The target is a GIY-YIG domain-containing protein from Bdellovibrionota, or possibly one domain of it. Its binding site is mostly helical, with a strand at one edge and a short loop between the helices.

Target sequence: MVLKNKKTSWDVYIIVTKSGRFYTGISLDMRRRFLEHKNNRVKKAKFFRSDPPLKIIYSEQYSTRSEALKREYQIKQMSKSEKRLLVGATK

The starting design, a 90-residue minibinder: SLPPEELARRIEELRREVRVLTREMAEEAERLSGEHAEEVTALVRAGFQIQPMLILKPDEESLRAGQAALKTIRERFPEVMKAARAAAGQ

Backbone model:
């Protein structure tokens, strides 16, 4: 049996909603968190209660929660123009 | 070497300066098309790279690298805009 060393990684992610809004969050597992936002009435962020998430359109990874929180804050301060360029929305 | 508090202050100043510039450039990129839009977009993304670098390595080396990158962007952005305006004036 081969054991793999896993490095803990904090995702900083952006989700686009049905109405085209951008939500920024952090998680140890952004795909699990996305499903919670989509399907779990109790665990979903308030942001999605009337505006369902469509997909994760951007992510970055950091080794600590502190780093991810700092980055999350920076992204939340970005203008709409900046976020579009960060996400790299070609097509 | 800089005291930790002074290093932190200079890093925050750099982050703020980069954010002001990337916001301005991103707005201009949306008003442009073709190669000039691509050129400004590349400058915006170069500015974006400074932010996570300073999160990952908040040290004097990264501060100097970020300041140098910002200086280059500040010098190139007006040149691209001048070229874009000259082309649009035709």
């Amino acid at each position: 049996m081969v054991l793999k060393n896993k490095k803990t990684s904090w995702d900083v992610y952006i989700i686009v909603t049905k109405s085209g809004r951008f939500y920024t969050g952090i998680s140890l597992d952004m795909r699990r968190r996305f499903l919670e936002h989509k399907n779990n009435r109790v665990k979903k962020a308030k942001f999605f209660r009337s505006d369902p998430p469509l997909k994760i359109i951007y992510s970055e990874q950091y080794s600590t929660r502190s780093e991810a929180l700092k980055r999350e804050y920076q992204i939340k301060q970005m203008s709409k123009s900046e976020k579009r360029l960060l996400v790299g929305a070609t097509k | 070497s800089l005291p930790p508090e002074e290093l932190a202050r200079r890093i925050e100043e750099l982050r703020r300066e980069v954010r002001v510039l990337t916001r301005e450039m991103a707005e201009e990129a949306e008003r442009l098309s073709g190669e000039h839009a691509e050129e400004v977009t590349a400058l915006v993304r170069a500015g974006f790279q400074i932010q996570p670098m300073l999160i990952l390595k908040p040290d004097e080396e990264s501060l100097r690298a970020g300041q140098a990158a910002l200086k280059t962007i500040r010098e190139r952005f007006p040149e691209v805009m001048k070229a874009a305006r000259a082309a649009a004036g035709q």

The binder's first helix makes mainly polar contacts with target Gln77, Ser81 and Glu82, while its second lies along a surface running from target Tyr62 to Leu86. All structures and binding effects here are computed predictions, not measurements.

## Round 1: R23L

What happens when R23L puts leucine in the binder's first helix? Predicted affinity is far lower. Arg23 forms a salt bridge with target Glu82 and hydrogen bonds to the backbone of target Gln77. Leucine's side chain can do neither, which probably explains why no reliable complex emerges.

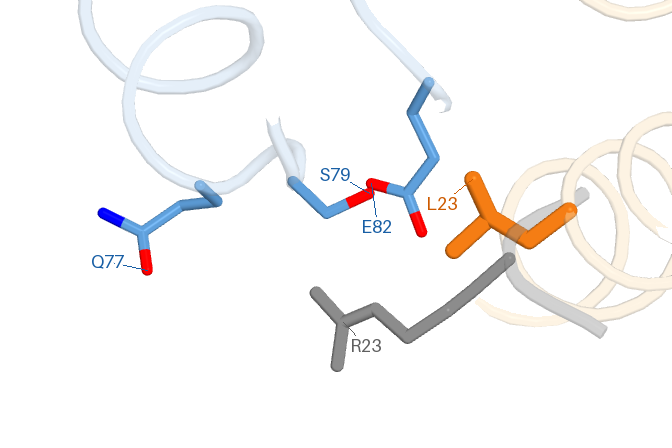
R23L near target Gln77, Ser79 and Glu82, with the old side chain gray, the new one orange and target residues blue. These views use one predicted model apiece and draw its polar contacts as dashes; the text counts only contacts that most of the models share.

## Round 2: T41M/Q51D/L56Y

How does T41M/Q51D/L56Y fare in the second helix? It scores far below the start, with no dependable binding mode. Aspartate may be too short to keep Gln51's hydrogen bond to target Gln74, though the other mutations could also be responsible.

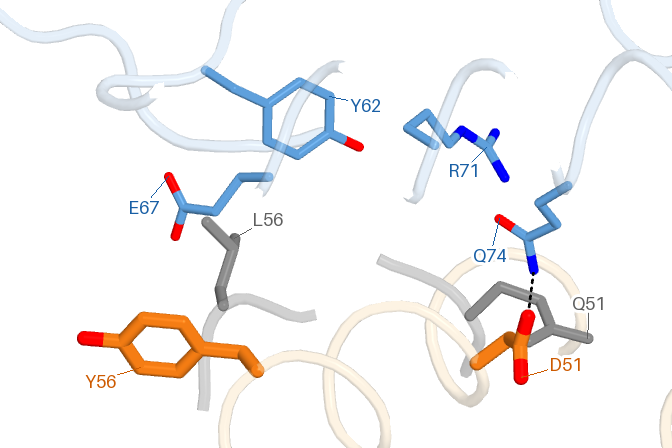
Q51D and L56Y near target Tyr62 and Gln74.

## Round 3: V44I/R45K/L56F

What about V44I/R45K/L56F, which keeps each residue's broad character? The predicted effect is strongly negative, and the binder's placement becomes uncertain. Val44 and Arg45 both contact target Leu85, and Leu56 rests against target Tyr62, so exact shape may matter at one or more of these positions.

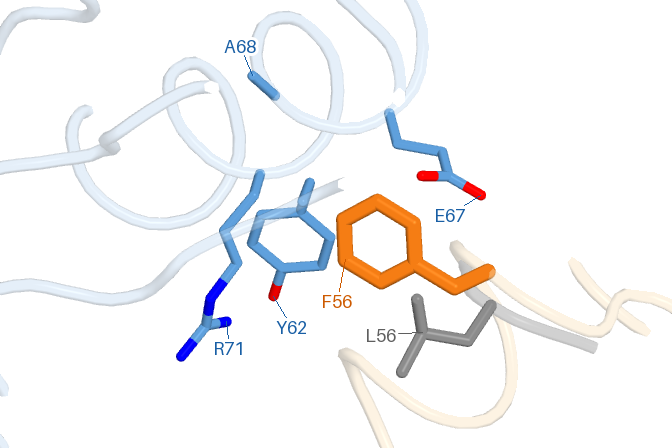
L56F overlaid on the earlier pose, near target Tyr62, Glu67 and Arg71.

## Round 4: A26H/T41V/L56I

Does A26H/T41V/L56I help or hurt? It is predicted to be severely damaging. The binder's small Ala26 sits against target Ser81 and Glu82, where histidine might not fit, but there is no trustworthy structure to check.

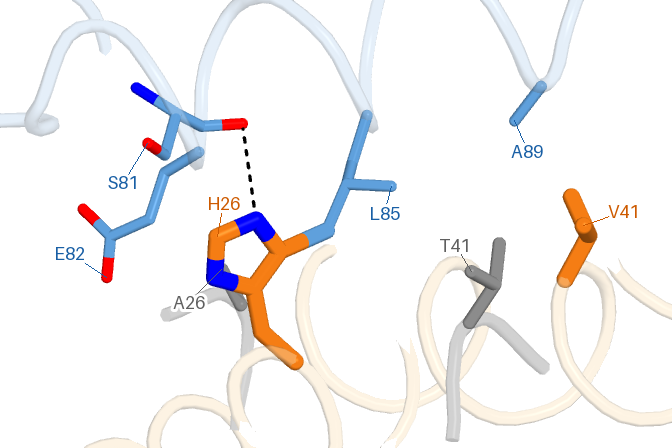
A26H and T41V near target Ser81, Glu82 and Leu85.

## Round 5: R19K/A26I/R45W

Where does R19K/A26I/R45W land? It scores far below the start, without a convincing complex. The mutations replace two arginines that hydrogen bond to the target, at Gln77 and the Leu85 backbone, and again enlarge binder position 26. Any of these could contribute.

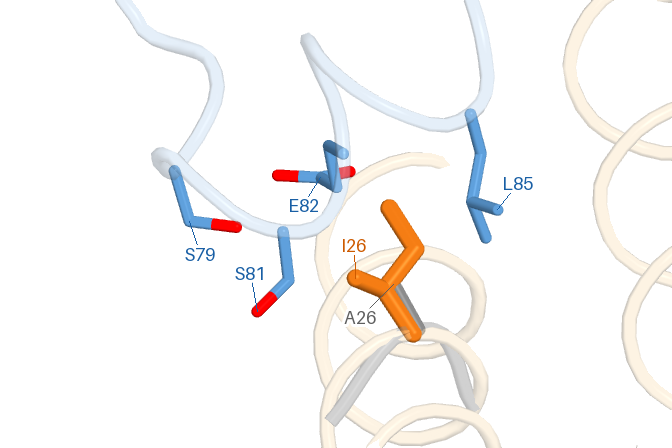
A26I overlaid on the earlier pose, near target Ser81 and Glu82.

## Round 6: E27H/T41F/I55Q

What should we expect of E27H/T41F/I55Q? Predicted affinity is much lower, and the docking is unresolved. Glu27 and Thr41 only graze the target, whereas Ile55 nestles among target Tyr62, Glu67, Lys70, Arg71 and Gln74. Their ring and carbon chains plausibly suit isoleucine better than polar glutamine, although that mutation is not isolated.

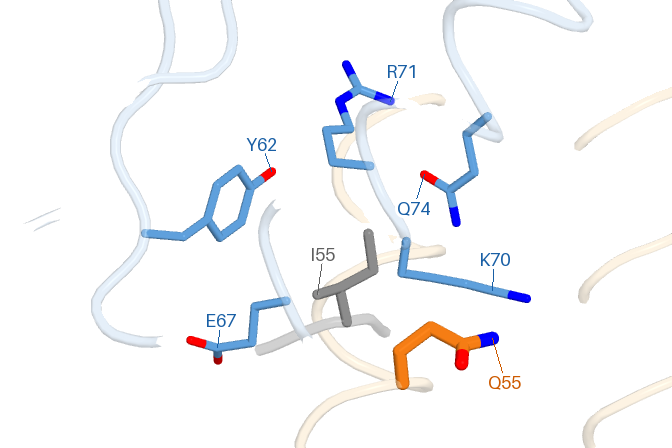
I55Q among target Tyr62, Glu67, Lys70, Arg71 and Gln74.

## Round 7: P52I

What does P52I do to the second helix? It is predicted to be advantageous and is carried forward. Pro52 scarcely reaches target Tyr62 and Arg71, while Ile52 settles against that arginine. The added packing is a likely reason, and restoring the backbone NH that proline lacks may also steady the helix.

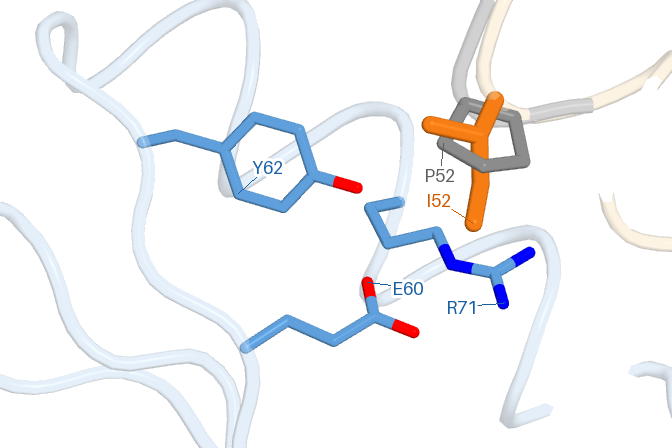
P52I near target Glu60, Tyr62 and Arg71.

## Round 8: R15P/R45H/L56K

With Ile52 in place, how does R15P/R45H/L56K compare? Predicted affinity is higher, and all three mutations join the best design so far.

Binder position 15 hardly meets target Gln74, before or after. His45 keeps arginine's contact with target Ala89 and recovers the hydrogen bond to the target's Leu85 backbone, missing after round 7. Lys56 still lies against target Tyr62, and its amine can also donate a hydrogen bond, here to the backbone of target Gln61.

Elsewhere, Arg19 gains packing with target Gln77 and Ile52 with target Glu60, while Gln51 and Ile55 lose their hold on target Gln74. The new backbone bonds may drive the gain, but no single mutation can be credited.

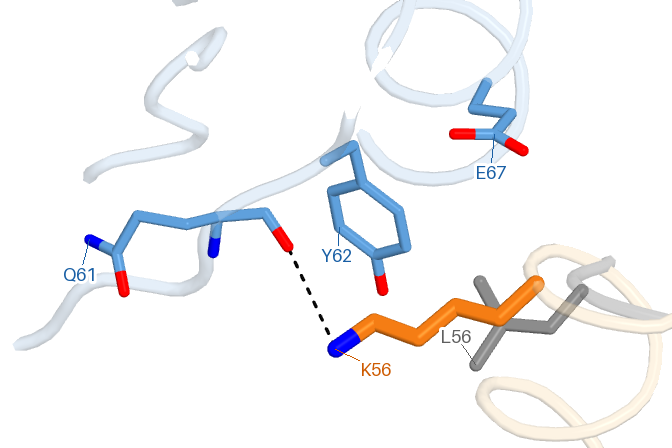
L56K near target Gln61, Tyr62 and Glu67.

## Round 9: H45P/F48I/K56E

What follows from H45P/F48I/K56E? The predicted effect is sharply negative, leaving no credible arrangement of the pair. Proline and glutamate cannot donate the side-chain hydrogen bonds of His45 and Lys56, and isoleucine may not fill Phe48's place against target Met78, Glu82 and Leu86.

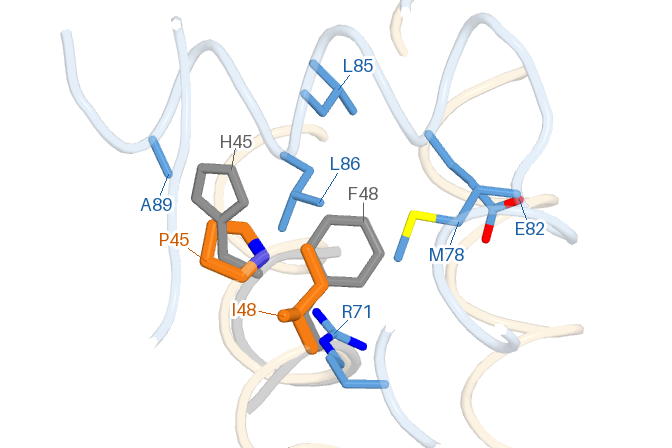
F48I and H45P overlaid on the earlier pose, near target Met78, Leu85 and Leu86.

## Round 10: P15K/T22S/A26N

Back in the first helix, how does P15K/T22S/A26N do? It scores far below the best design so far and cannot be placed reliably. Serine could in principle keep Thr22's hydrogen bond to target Glu82, so crowding at binder position 26 is a reasonable, unproven suspect.

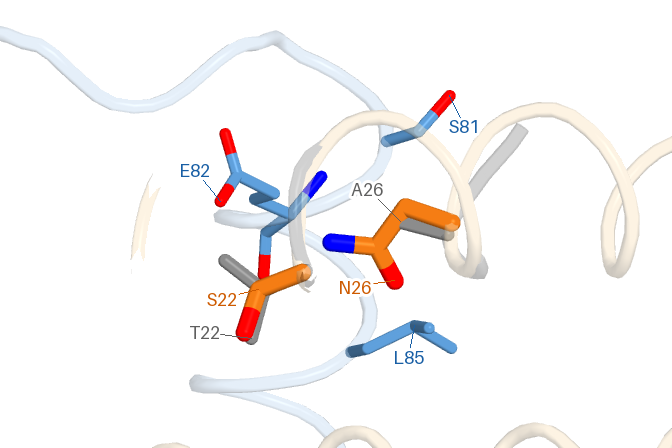
A26N and T22S overlaid on the earlier pose, near target Ser81, Glu82 and Leu85.

## Round 11: P15R/A26P/E27L

And if P15R/A26P/E27L moves the proline along that helix? This is predicted to be highly damaging, with no clear binding geometry. Proline may distort the helix where Ala26 meets target Ser81 and Glu82, though the two peripheral mutations cannot be excluded.

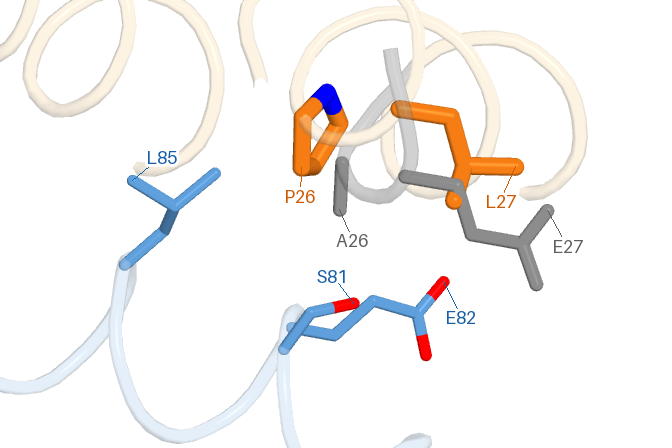
A26P and E27L near target Ser81, Glu82 and Leu85.

## Round 12: P15F/H45Y/F48W

What do the large rings of P15F/H45Y/F48W bring? Predicted affinity is lower. Trp48 adds contact with target Leu85, but Tyr45 loses the hydrogen bond to that residue's backbone, and Phe15 stays peripheral. Lys56's bond to target Gln61 and Ile52's contact with target Glu60 also disappear. The extra packing apparently fails to compensate.

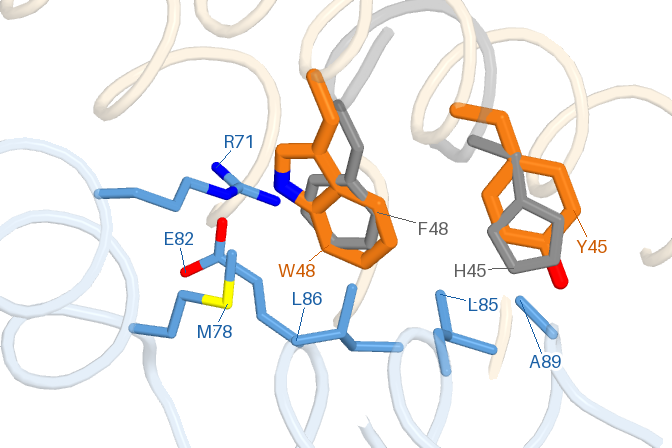
F48W and H45Y near target Met78, Leu85, Leu86 and Ala89.

## Round 13: T22S/Q51G/K56E

Which way does T22S/Q51G/K56E go? Its predicted effect is negative. Ser22 keeps the hydrogen bond to target Glu82, but neighbouring Arg23 loses its salt bridge there. Glu56 gives up the bond to target Gln61 and most contact with target Tyr62, perhaps repelled by target Glu67. A new bond from Gly51's backbone to target Gln74 seems insufficient to offset this.

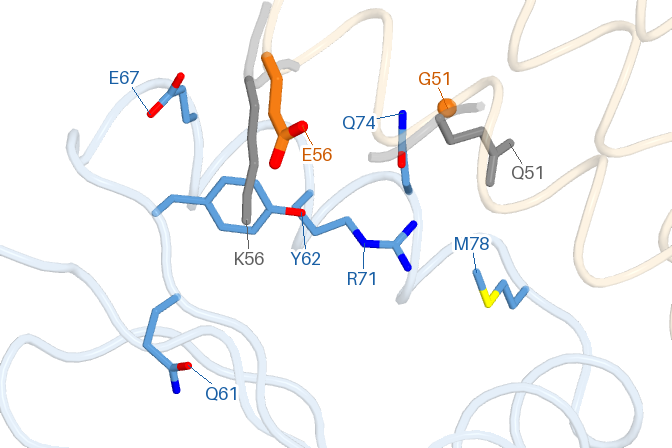
K56E and Q51G near target Gln61, Tyr62, Glu67 and Gln74.

## Round 14: H45R/Q51L/I52T

How does the interface take H45R/Q51L/I52T? The variant scores below the best design so far. Arg45 holds the bond to target Leu85, and Leu51 leans on target Gln74. However, packing against target Ala89 and Glu60 is lost, as is Lys56's bond to target Gln61, which together may explain the decline.

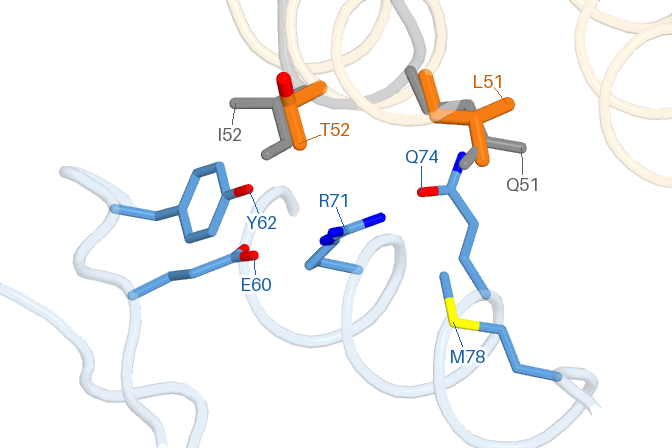
I52T and Q51L near target Glu60, Arg71 and Gln74.

## Round 15: H45R/F48L/I52K

What of H45R/F48L/I52K? It is predicted to be damaging. Arg45 and Lys52 retain their predecessors' contacts, while Leu48 reaches target Met78 and Leu86 but no longer Glu82. Losing the ring may matter, yet contacts with target Gln74 are gained, so the structure gives no clear explanation.

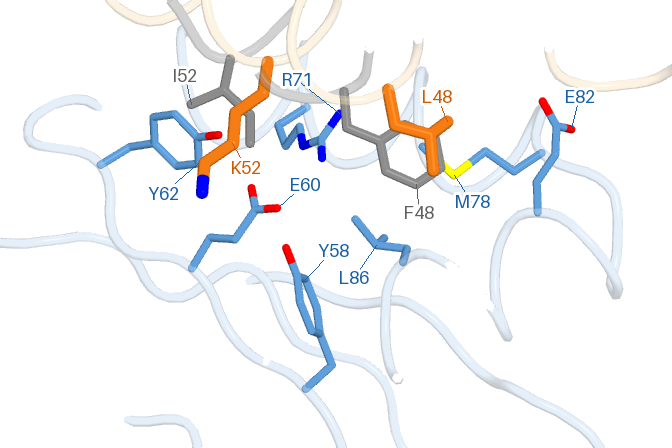
F48L and I52K near target Glu60, Arg71, Met78 and Leu86.

## Round 16: E27R

Does reversing a charge with E27R matter? Predicted affinity is about the same, so Glu27 stays. Either side chain only brushes target Ser81, presumably leaving little to gain or lose.

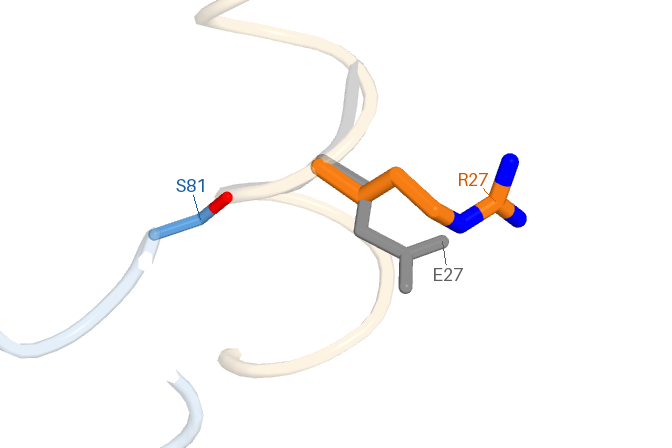
E27R beside target Ser81.

## Round 17: I52V

What if I52V trims away one carbon? It is predicted to be tolerated, scoring about level, and Ile52 is retained. Valine still rests against target Arg71, although contact with target Glu60 and Lys56's bond to target Gln61 both vanish. Those two losses alone therefore seem unlikely to explain rounds 12 to 14.

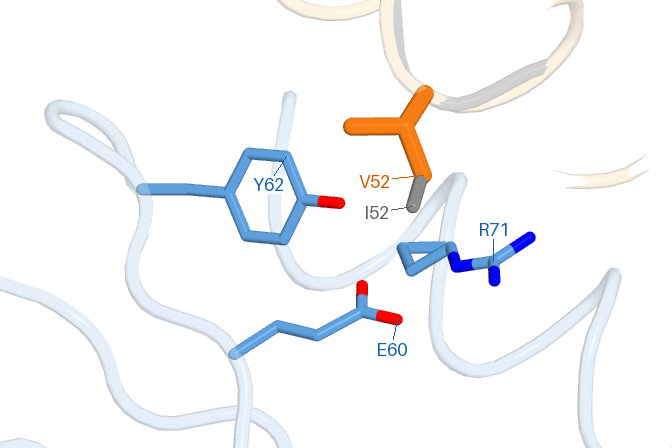
I52V near target Glu60, Tyr62 and Arg71.

## What the target wants

The best design overall comes from round 8 and carries R15P/R45H/P52I/L56K. Its interface is confidently modelled, and its predicted affinity is far higher than the start's.

Final sequence: SLPPEELARRIEELPREVRVLTREMAEEAERLSGEHAEEVTALVHAGFQIQIMLIKKPDEESLRAGQAALKTIRERFPEVMKAARAAAGQ

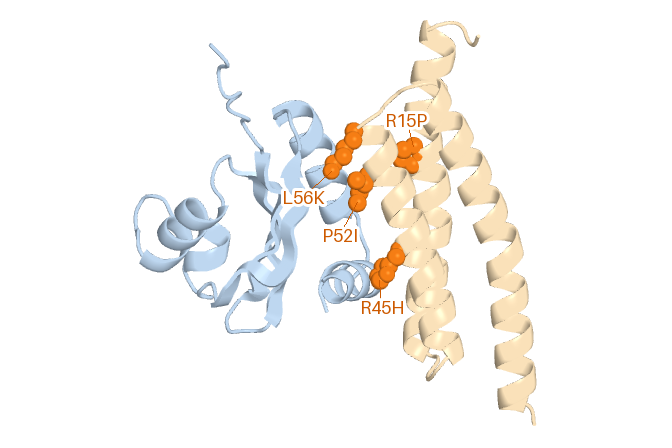
The final complex, with the target pale blue, the binder pale orange and side chains that differ from the start as orange spheres.

On the binder's first helix, the predictions favor Arg23 facing target Glu82, supported by a hydroxyl at position 22 and a small Ala26. Binder Arg19 meets target Gln77, and binder Glu30 engages target Ser81 and Arg84, though Glu30 is never varied.

On the second helix, they favor a hydrophobic face: Val44 against target Leu85, Phe48 against target Met78 and Leu86, isoleucine or valine at 52 against target Arg71, and Ile55 beside target Tyr62. Flanking it, His45 and Lys56 combine packing with hydrogen bonds to the target's backbone.

The predictions disfavor leucine at binder position 23 and proline at 52, both shown by single mutations. Less certainly, because the evidence comes from combinations, they argue against replacing Ala26 with larger residues or proline, exchanging Phe48, making position 55 polar or making position 56 acidic.